Side-chain swaps in a minibinder against ribonuclease VapC

The surface of ribonuclease VapC covered by the binder was largely helical, with adjoining loops and a short stretch of strand, and mixed hydrophobic side chains with charged and polar ones. The binder, 74 residues long, met it with its second, third and fourth helices and the loop between the last two. All structures and binding outcomes here were computed predictions, and none came from an experiment.

Target sequence: MIGLDTNVLVRYIMQDEAKQAAKATKLIEGLTAQEPGFITLVSVVELVWVLSSSYDLAREQVVQALDVILRSKQLVVDQAEHVVRALRAYGAGSADFADCLIERTAVAAGCTKTMTFDVGASKTAGMTLIQ

Starting binder: SNEEEIAELEKEFEELAEEYKKAAPEDKMRLVFKMLRVLFKLGAKGSKKLPEFVKIFNEILPKTDGRYSELLNQ

Co-folded model of the target and the binder:
Amino acid sequence: MIGLDTNVLVRYIMQDEAKQAAKATKLIEGLTAQEPGFITLVSVVELVWVLSSSYDLAREQVVQALDVILRSKQLVVDQAEHVVRALRAYGAGSADFADCLIERTAVAAGCTKTMTFDVGASKTAGMTLIQ
Amino acid sequence: SNEEEIAELEKEFEELAEEYKKAAPEDKMRLVFKMLRVLFKLGAKGSKKLPEFVKIFNEILPKTDGRYSELLNQ
Repeated sequence: MIGLDTNVLVRYIMQDEAKQAAKATKLIEGLTAQEPGFITLVSVVELVWVLSSSYDLAREQVVQALDVILRSKQLVVDQAEHVVRALRAYGAGSADFADCLIERTAVAAGCTKTMTFDVGASKTAGMTLIQ
Repeated sequence: SNEEEIAELEKEFEELAEEYKKAAPEDKMRLVFKMLRVLFKLGAKGSKKLPEFVKIFNEILPKTDGRYSELLNQ
């Protein structure tokens, strides 16, 4: 099992730089269910940010990309159950993906609430606003 | 022209979707990513058929036998 950096995933998904995209393609399409690529939780968050902020993909398009990743036999996603729940919340509302994932991972750790200064996160990501 | 580029991409999506139906399990990931890229390009170019293709794509994804498909299909 080999780790995949965010940039490797971006080159493969977007195919926007010919040399690196060809190398990323050879690497990723050479993976198998028995020898998969691994995507860390940090790289999931970074990938969502890069796709939305650097490539201006709509929320729905980012969800589509992560959905394809999660359905790939050749790819293992760190804490996938929390990523799926965060992705559903992200796709259903206006919340940032990172906020959704922070809240989900805090709940999994046994937190009764996640505190925030962000009014948006309190309304959309299930966090509790600090007064 | 933009219209010719859109028509070529629309044809490509249809061909990929048909190829997917016949593909061996090990080829399905690359075909789904190819379809995804075509959807991104159709969106950027303003294809009027994009909602139809997104619907087809969304019917394909739940049928995949991926690592987390059961979780996603709940």

Each variant was compared with the parent sequence, meaning the best design up to that point. Residues of VapC are marked as the target's, and all others belong to the binder.

(1) As far as predicted binding went, Val54 to Ile was neutral. Both side chains, on the third helix, only grazed target Gln64, so the extra methylene apparently found little to cover. The parent sequence was kept.

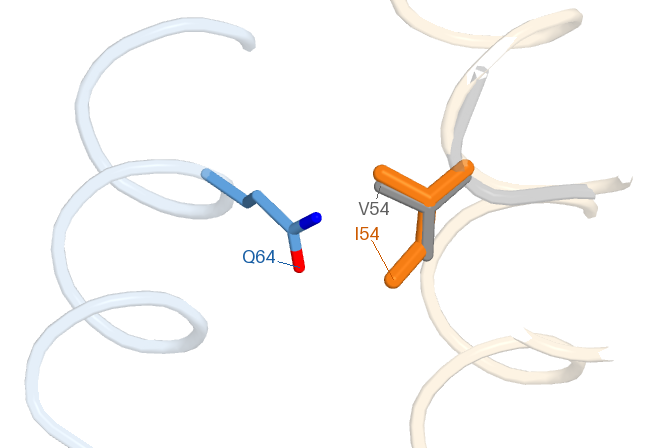
Val54 to Ile beside target Gln64, with the old side chain gray, the new one orange and target residues blue. In every panel, a dashed line is a polar contact in that particular model; some don't hold up in repeat predictions, and the text doesn't count them.

(2) With Glu26 to Asn and Phe40 to His applied, predicted binding was greatly reduced, and neither swap was kept. Both lay on the second helix, where position 26 lost only a glancing contact with target Gln74. Phe40 had rested against target Met14, Leu57 and Gln61, whereas histidine hydrogen-bonded to that glutamine but left the methionine. A smaller, polar ring may have suited this partly hydrophobic patch poorly, although the swaps were not tested separately.

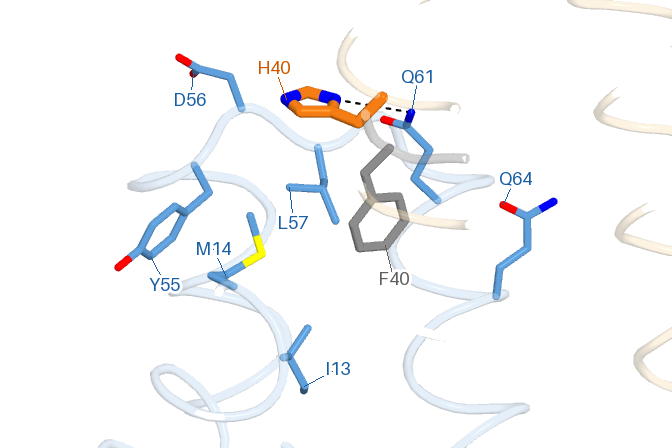
Phe40 to His among target Met14, Leu57 and Gln61.

(3) Introducing Leu61 to Val and Arg67 to Gln lowered predicted binding sharply, and the pair was dropped. Leu61, on the third helix, had lain against target Asp67 and Arg71, while the shorter valine scarcely reached the arginine. In the loop, Arg67 had hydrogen-bonded to the backbone of target Ala33 and Lys73, but glutamine held no lasting contact. Lost reach at either position could have been responsible.

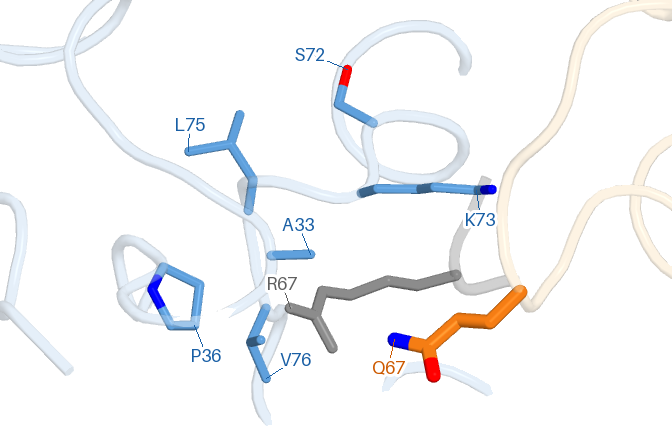
Arg67 to Gln near target Ala33, Pro36, Lys73 and Val76.

(4) For predicted binding, Tyr68 to Leu together with Asn73 to Ser was neutral, and the parent sequence stayed. Tyr68, in the loop, had contacted target Leu70, Val77 and Ala80, and leucine met target Val84 instead. Serine, on the fourth helix, gave up the asparagine's hydrogen bond to target Arg71. New contacts from Pro62 and Thr64 to that arginine may have offset the losses.

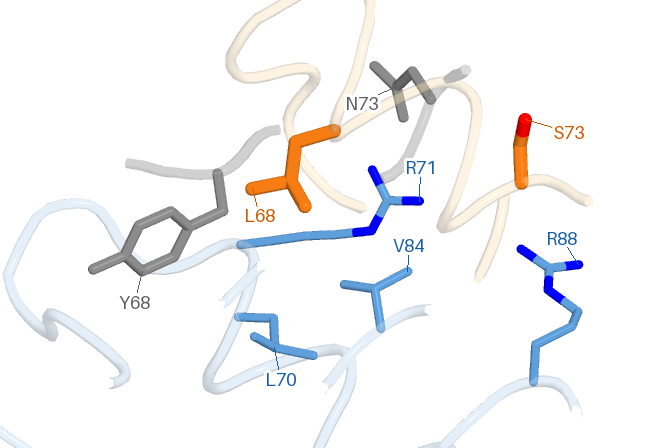
Tyr68 to Leu and Asn73 to Ser near target Leu70, Arg71, Val84 and Arg88, with the old binder laid onto the new pose.

(5) With Arg30 to Tyr and Leu61 to Phe in place, modelled binding fell steeply, and both were discarded. Tyrosine, on the second helix, still lay against target Glu29 but offered that acid no positive charge. Phe61 contacted target Val68 and Arg71, without the leucine's contact with target Asp67 or its backbone hydrogen bond to the arginine. Either change could have carried the cost.

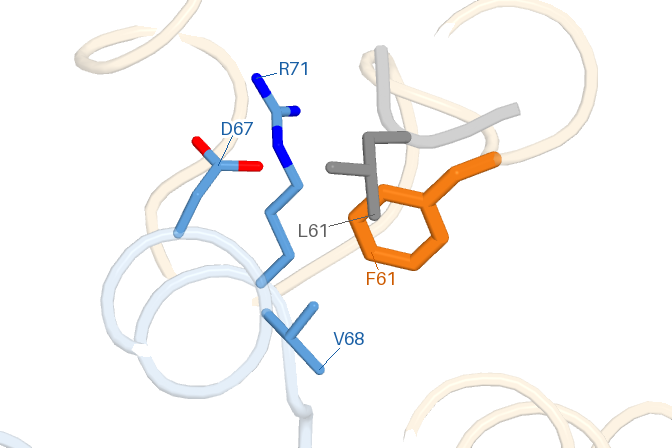
Leu61 to Phe beside target Asp67, Val68 and Arg71.

(6) Introducing Arg30 to His and Ser69 to Trp lowered predicted binding, so the parent sequence stood. Histidine kept the contact with target Glu29 but, being mostly uncharged, perhaps complemented it less well. Trp69, on the fourth helix, found no stable partner where serine had brushed target Arg71. Hydrogen bonds from Arg37 to target Ile13 and from Asn73 to target Arg71 also disappeared.

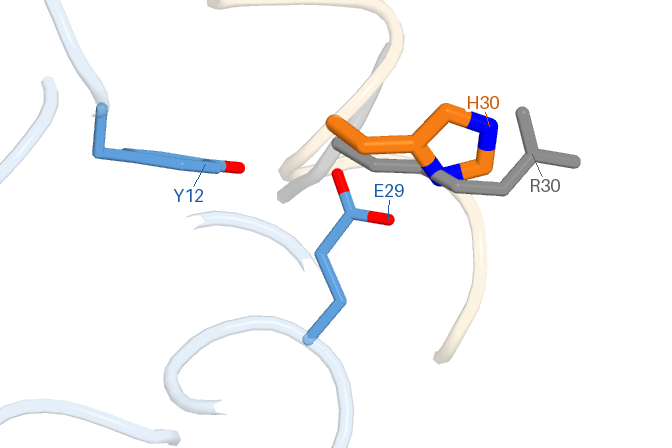
Arg30 to His near target Tyr12 and Glu29.

(7) In terms of predicted binding, Met29 to Leu with Arg37 to Asn was highly detrimental and was not retained. On the second helix, Met29 had touched target Ser72 and Gln74, and the branched leucine kept only the glutamine. Arg37 had hydrogen-bonded to the backbone of target Tyr12 and Ile13, whereas asparagine bonded to that of target Ile13 and Met14. Phe33 also lost target Ile69, suggesting that the helix sat less snugly.

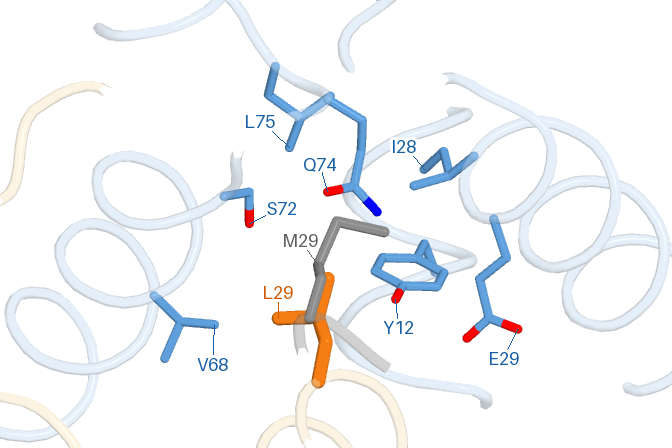
Met29 to Leu near target Glu29, Ser72, Gln74 and Leu75.

(8) With Asn58 to Lys applied, predicted binding was enhanced. The asparagine, on the third helix, had made no persistent contact, whereas lysine formed a salt bridge with target Glu60. Its length and positive charge probably let it engage an acid that the binder had left unused. This variant became the parent sequence.

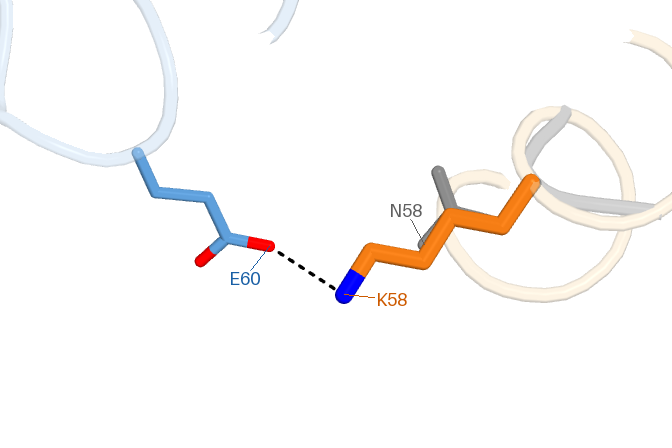
Asn58 to Lys beside target Glu60.

(9) Introducing Phe33 to Ile lowered modelled binding greatly, and the swap was rejected. From the second helix, the phenyl ring had covered target Tyr12, Ile13, Val68 and Ile69. Isoleucine reached only the tyrosine, and Met29 lost target Ser72 as well. Since this swap was made alone, it suggested that hydrophobicity was insufficient here without the breadth of the ring.

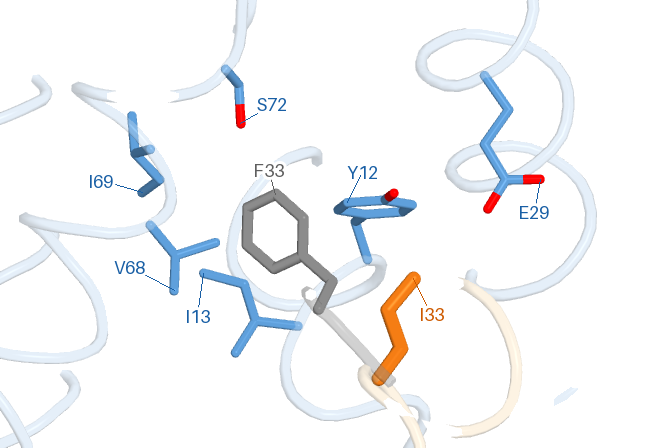
Phe33 to Ile among target Tyr12, Ile13, Val68 and Ile69.

(10) As for predicted binding, Met29 to Gln plus Leu72 to Phe was very detrimental, leaving the parent sequence in place. Met29 had spanned target Ile28, Glu29, Ser72, Gln74 and Leu75, while the polar glutamine held only the serine, with a hydrogen bond. Phe72, on the fourth helix, kept the leucine's packing against target Leu70, Arg71 and Val84 and added target Asp67, but lost a backbone hydrogen bond to target Arg88. Two hydrogen bonds from Arg67 also vanished, perhaps because the larger ring displaced the loop.

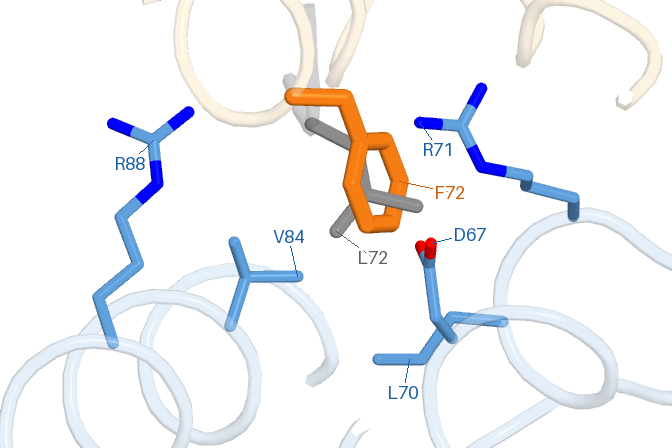
Leu72 to Phe among target Asp67, Leu70, Arg71, Val84 and Arg88.

(11) With Lys58 to Arg and Leu72 to Ala applied, expected binding was reduced, and neither was adopted. Despite its charge, arginine did not maintain the salt bridge to target Glu60. Alanine was too short to cover target Leu70, Arg71 and Val84, and Arg67 again lost its bonds to the backbone of target Ala33 and Lys73. The share of each swap could not be separated.

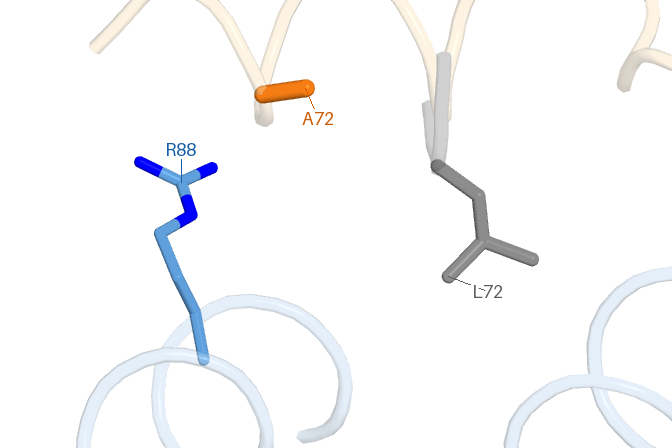
Leu72 to Ala near target Arg88, with the old binder laid onto the new pose.

(12) Introducing Arg37 to Ser and Tyr68 to Phe lowered predicted binding drastically, and both were set aside. The complex could not be modelled with confidence, so the new contacts were unknown. Serine lacked the reach with which Arg37 had bonded to the target backbone, and phenylalanine lacked the hydroxyl available for bonding to target Val77. Because leucine had been tolerated at position 68, suspicion fell mainly on the loss of arginine.

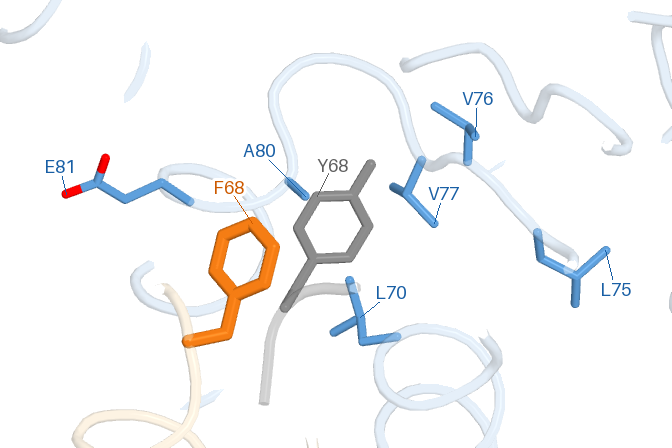
Tyr68 to Phe near target Leu70, Val77 and Ala80.

(13) As far as predicted binding went, Lys63 to Gln with Tyr68 to Asn was beneficial, and both entered the parent sequence. Position 63, on the third helix, had no steady contact either way. Asn68 gave up the tyrosine's packing and hydrogen-bonded to the backbone of target Leu70, while Arg67 gained a backbone-to-backbone bond with target Arg71 and a contact with target Ser72. The loop may have settled more closely, although neither swap could be credited alone.

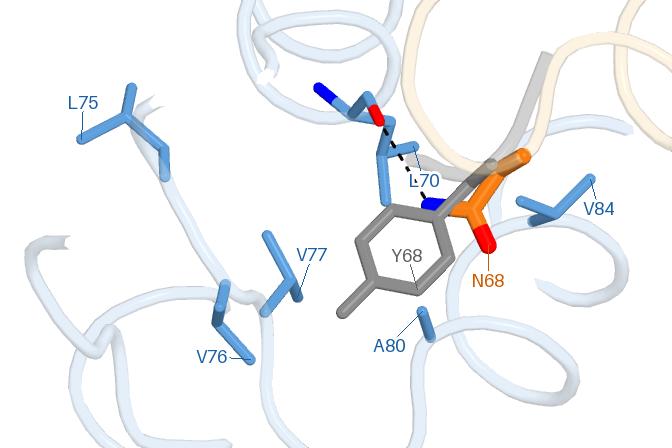
Tyr68 to Asn near target Leu70, Val77 and Ala80.

(14) With Phe40 to Trp and Lys58 to Ile applied, predicted binding was much reduced, and the pair was dropped. Tryptophan kept the old contacts, added target Ile13 and Ala65, and hydrogen-bonded to target Gln64. However, isoleucine could not form the salt bridge to target Glu60, and Phe57 lost target Val68. The missing charge, crowding by the larger ring, or both may have outweighed the gains.

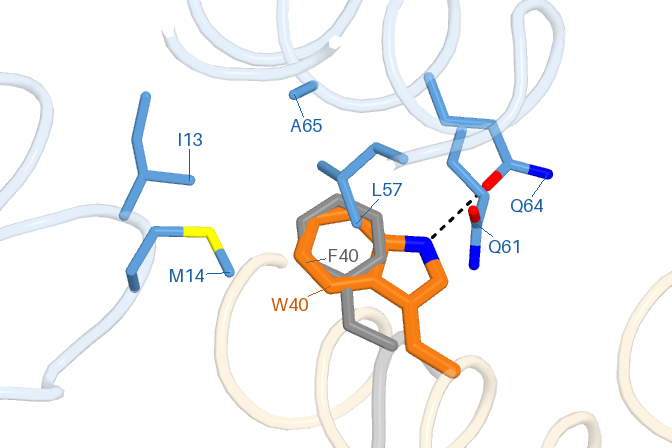
Phe40 to Trp among target Ile13, Met14, Leu57, Gln61, Gln64 and Ala65.

(15) Introducing Glu59 to Ser left predicted binding intact, and the parent sequence was unchanged. Neither residue at this third-helix position had a lasting target contact, consistent with the lack of effect.

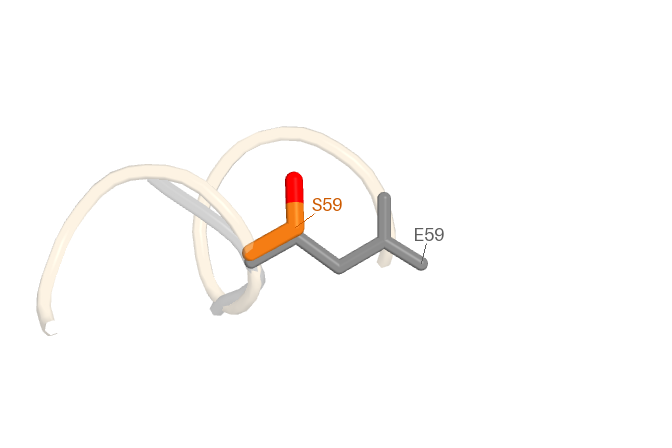
Glu59 to Ser, with no target residue near enough to be drawn.

(16) For modelled binding, Phe33 to Trp with Phe40 to Lys was strongly detrimental and was not carried forward. Trp33 kept target Tyr12, Val68 and Ile69 and added target Ile13. Lys40 still touched target Met14 and Leu57 but lost target Gln61. Placing a charge against hydrophobic residues was a plausible cost, though excess bulk at position 33 could not be excluded.

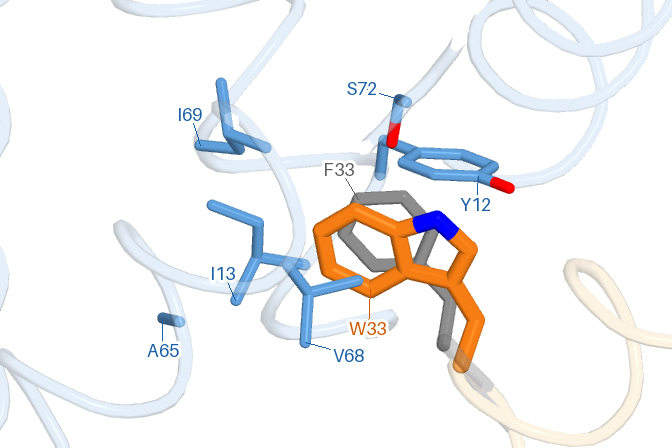
Phe33 to Trp among target Tyr12, Ile13, Val68 and Ile69.

(17) With Asn73 to Trp applied, predicted binding dropped severely, and the swap was discarded. The hydrogen bond to target Arg71 was lost, and the indole merely skimmed target Arg88. Serine had forfeited the same bond in variant 4 without a net penalty, so the bulk or hydrophobicity of tryptophan probably mattered too.

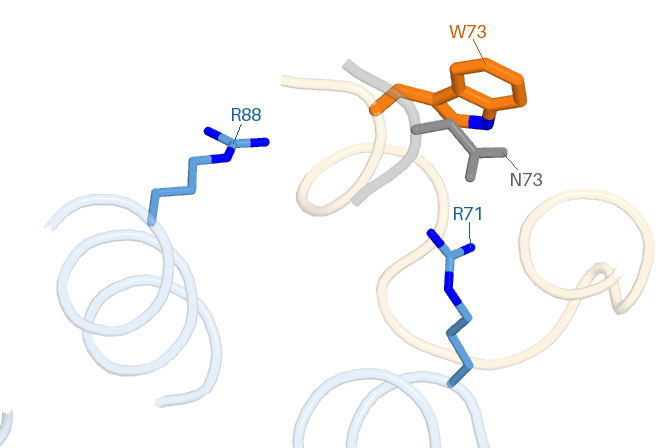
Asn73 to Trp near target Arg71 and Arg88.

(18) Introducing Glu59 to Ser and Pro62 to Lys raised predicted binding, and both were kept. Ser59 again had no steady contact, and Lys62, like the proline, only brushed target Arg71. Nearby, Leu61 gained target Val68 and Asp65 gained a backbone hydrogen bond to target Lys73. Since Glu59 to Ser alone had been neutral, the gain pointed to position 62 or to the combination. Removing proline may have relaxed the end of the third helix.

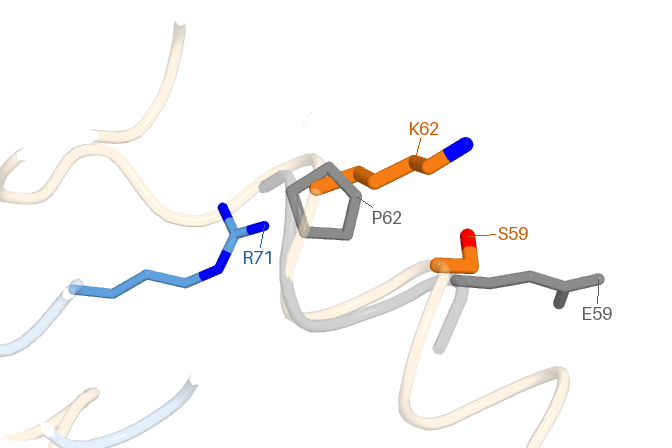
Pro62 to Lys and Glu59 to Ser, with target Arg71 drawn.

Variant 18 was the best design overall, with a confidently modelled interface and far better predicted binding than the starting binder. It carried Asn58 to Lys, Glu59 to Ser, Pro62 to Lys, Lys63 to Gln and Tyr68 to Asn.

Final binder: SNEEEIAELEKEFEELAEEYKKAAPEDKMRLVFKMLRVLFKLGAKGSKKLPEFVKIFKSILKQTDGRNSELLNQ

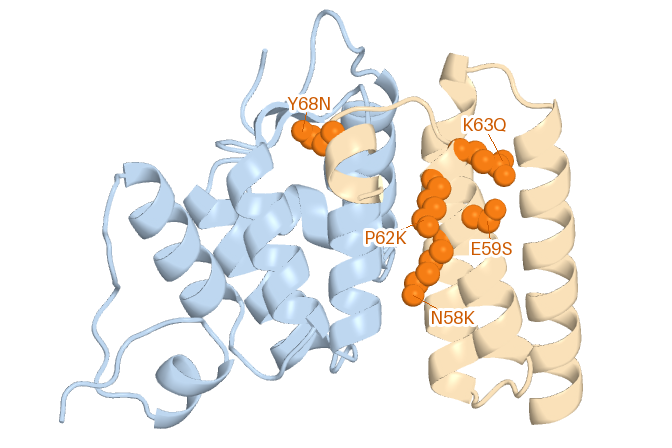
The final complex, with the target pale blue, the binder pale orange and side chains that differ from the start shown as orange spheres.

The predictions favored a hydrophobic face on the second helix, most clearly Phe33 over target Tyr12, Val68 and Ile69, along with a long, positive Lys58 opposite target Glu60. On evidence from paired swaps, they also favored Phe40 against target Met14 and Leu57, a flexible Met29, Arg30 beside target Glu29, and medium-sized leucines at 61 and 72 around target Arg71. The target's exposed backbone was best served by the long hydrogen-bond donors Arg37 and Arg67, with a small, polar Asn68 and with lysine replacing proline at 62. The predictions argued against shrinking the ring at 33, putting tryptophan at 73, shortening Arg37 or Arg67, and enlarging side chains that already fitted, since added contacts did not reliably bring better modelled binding.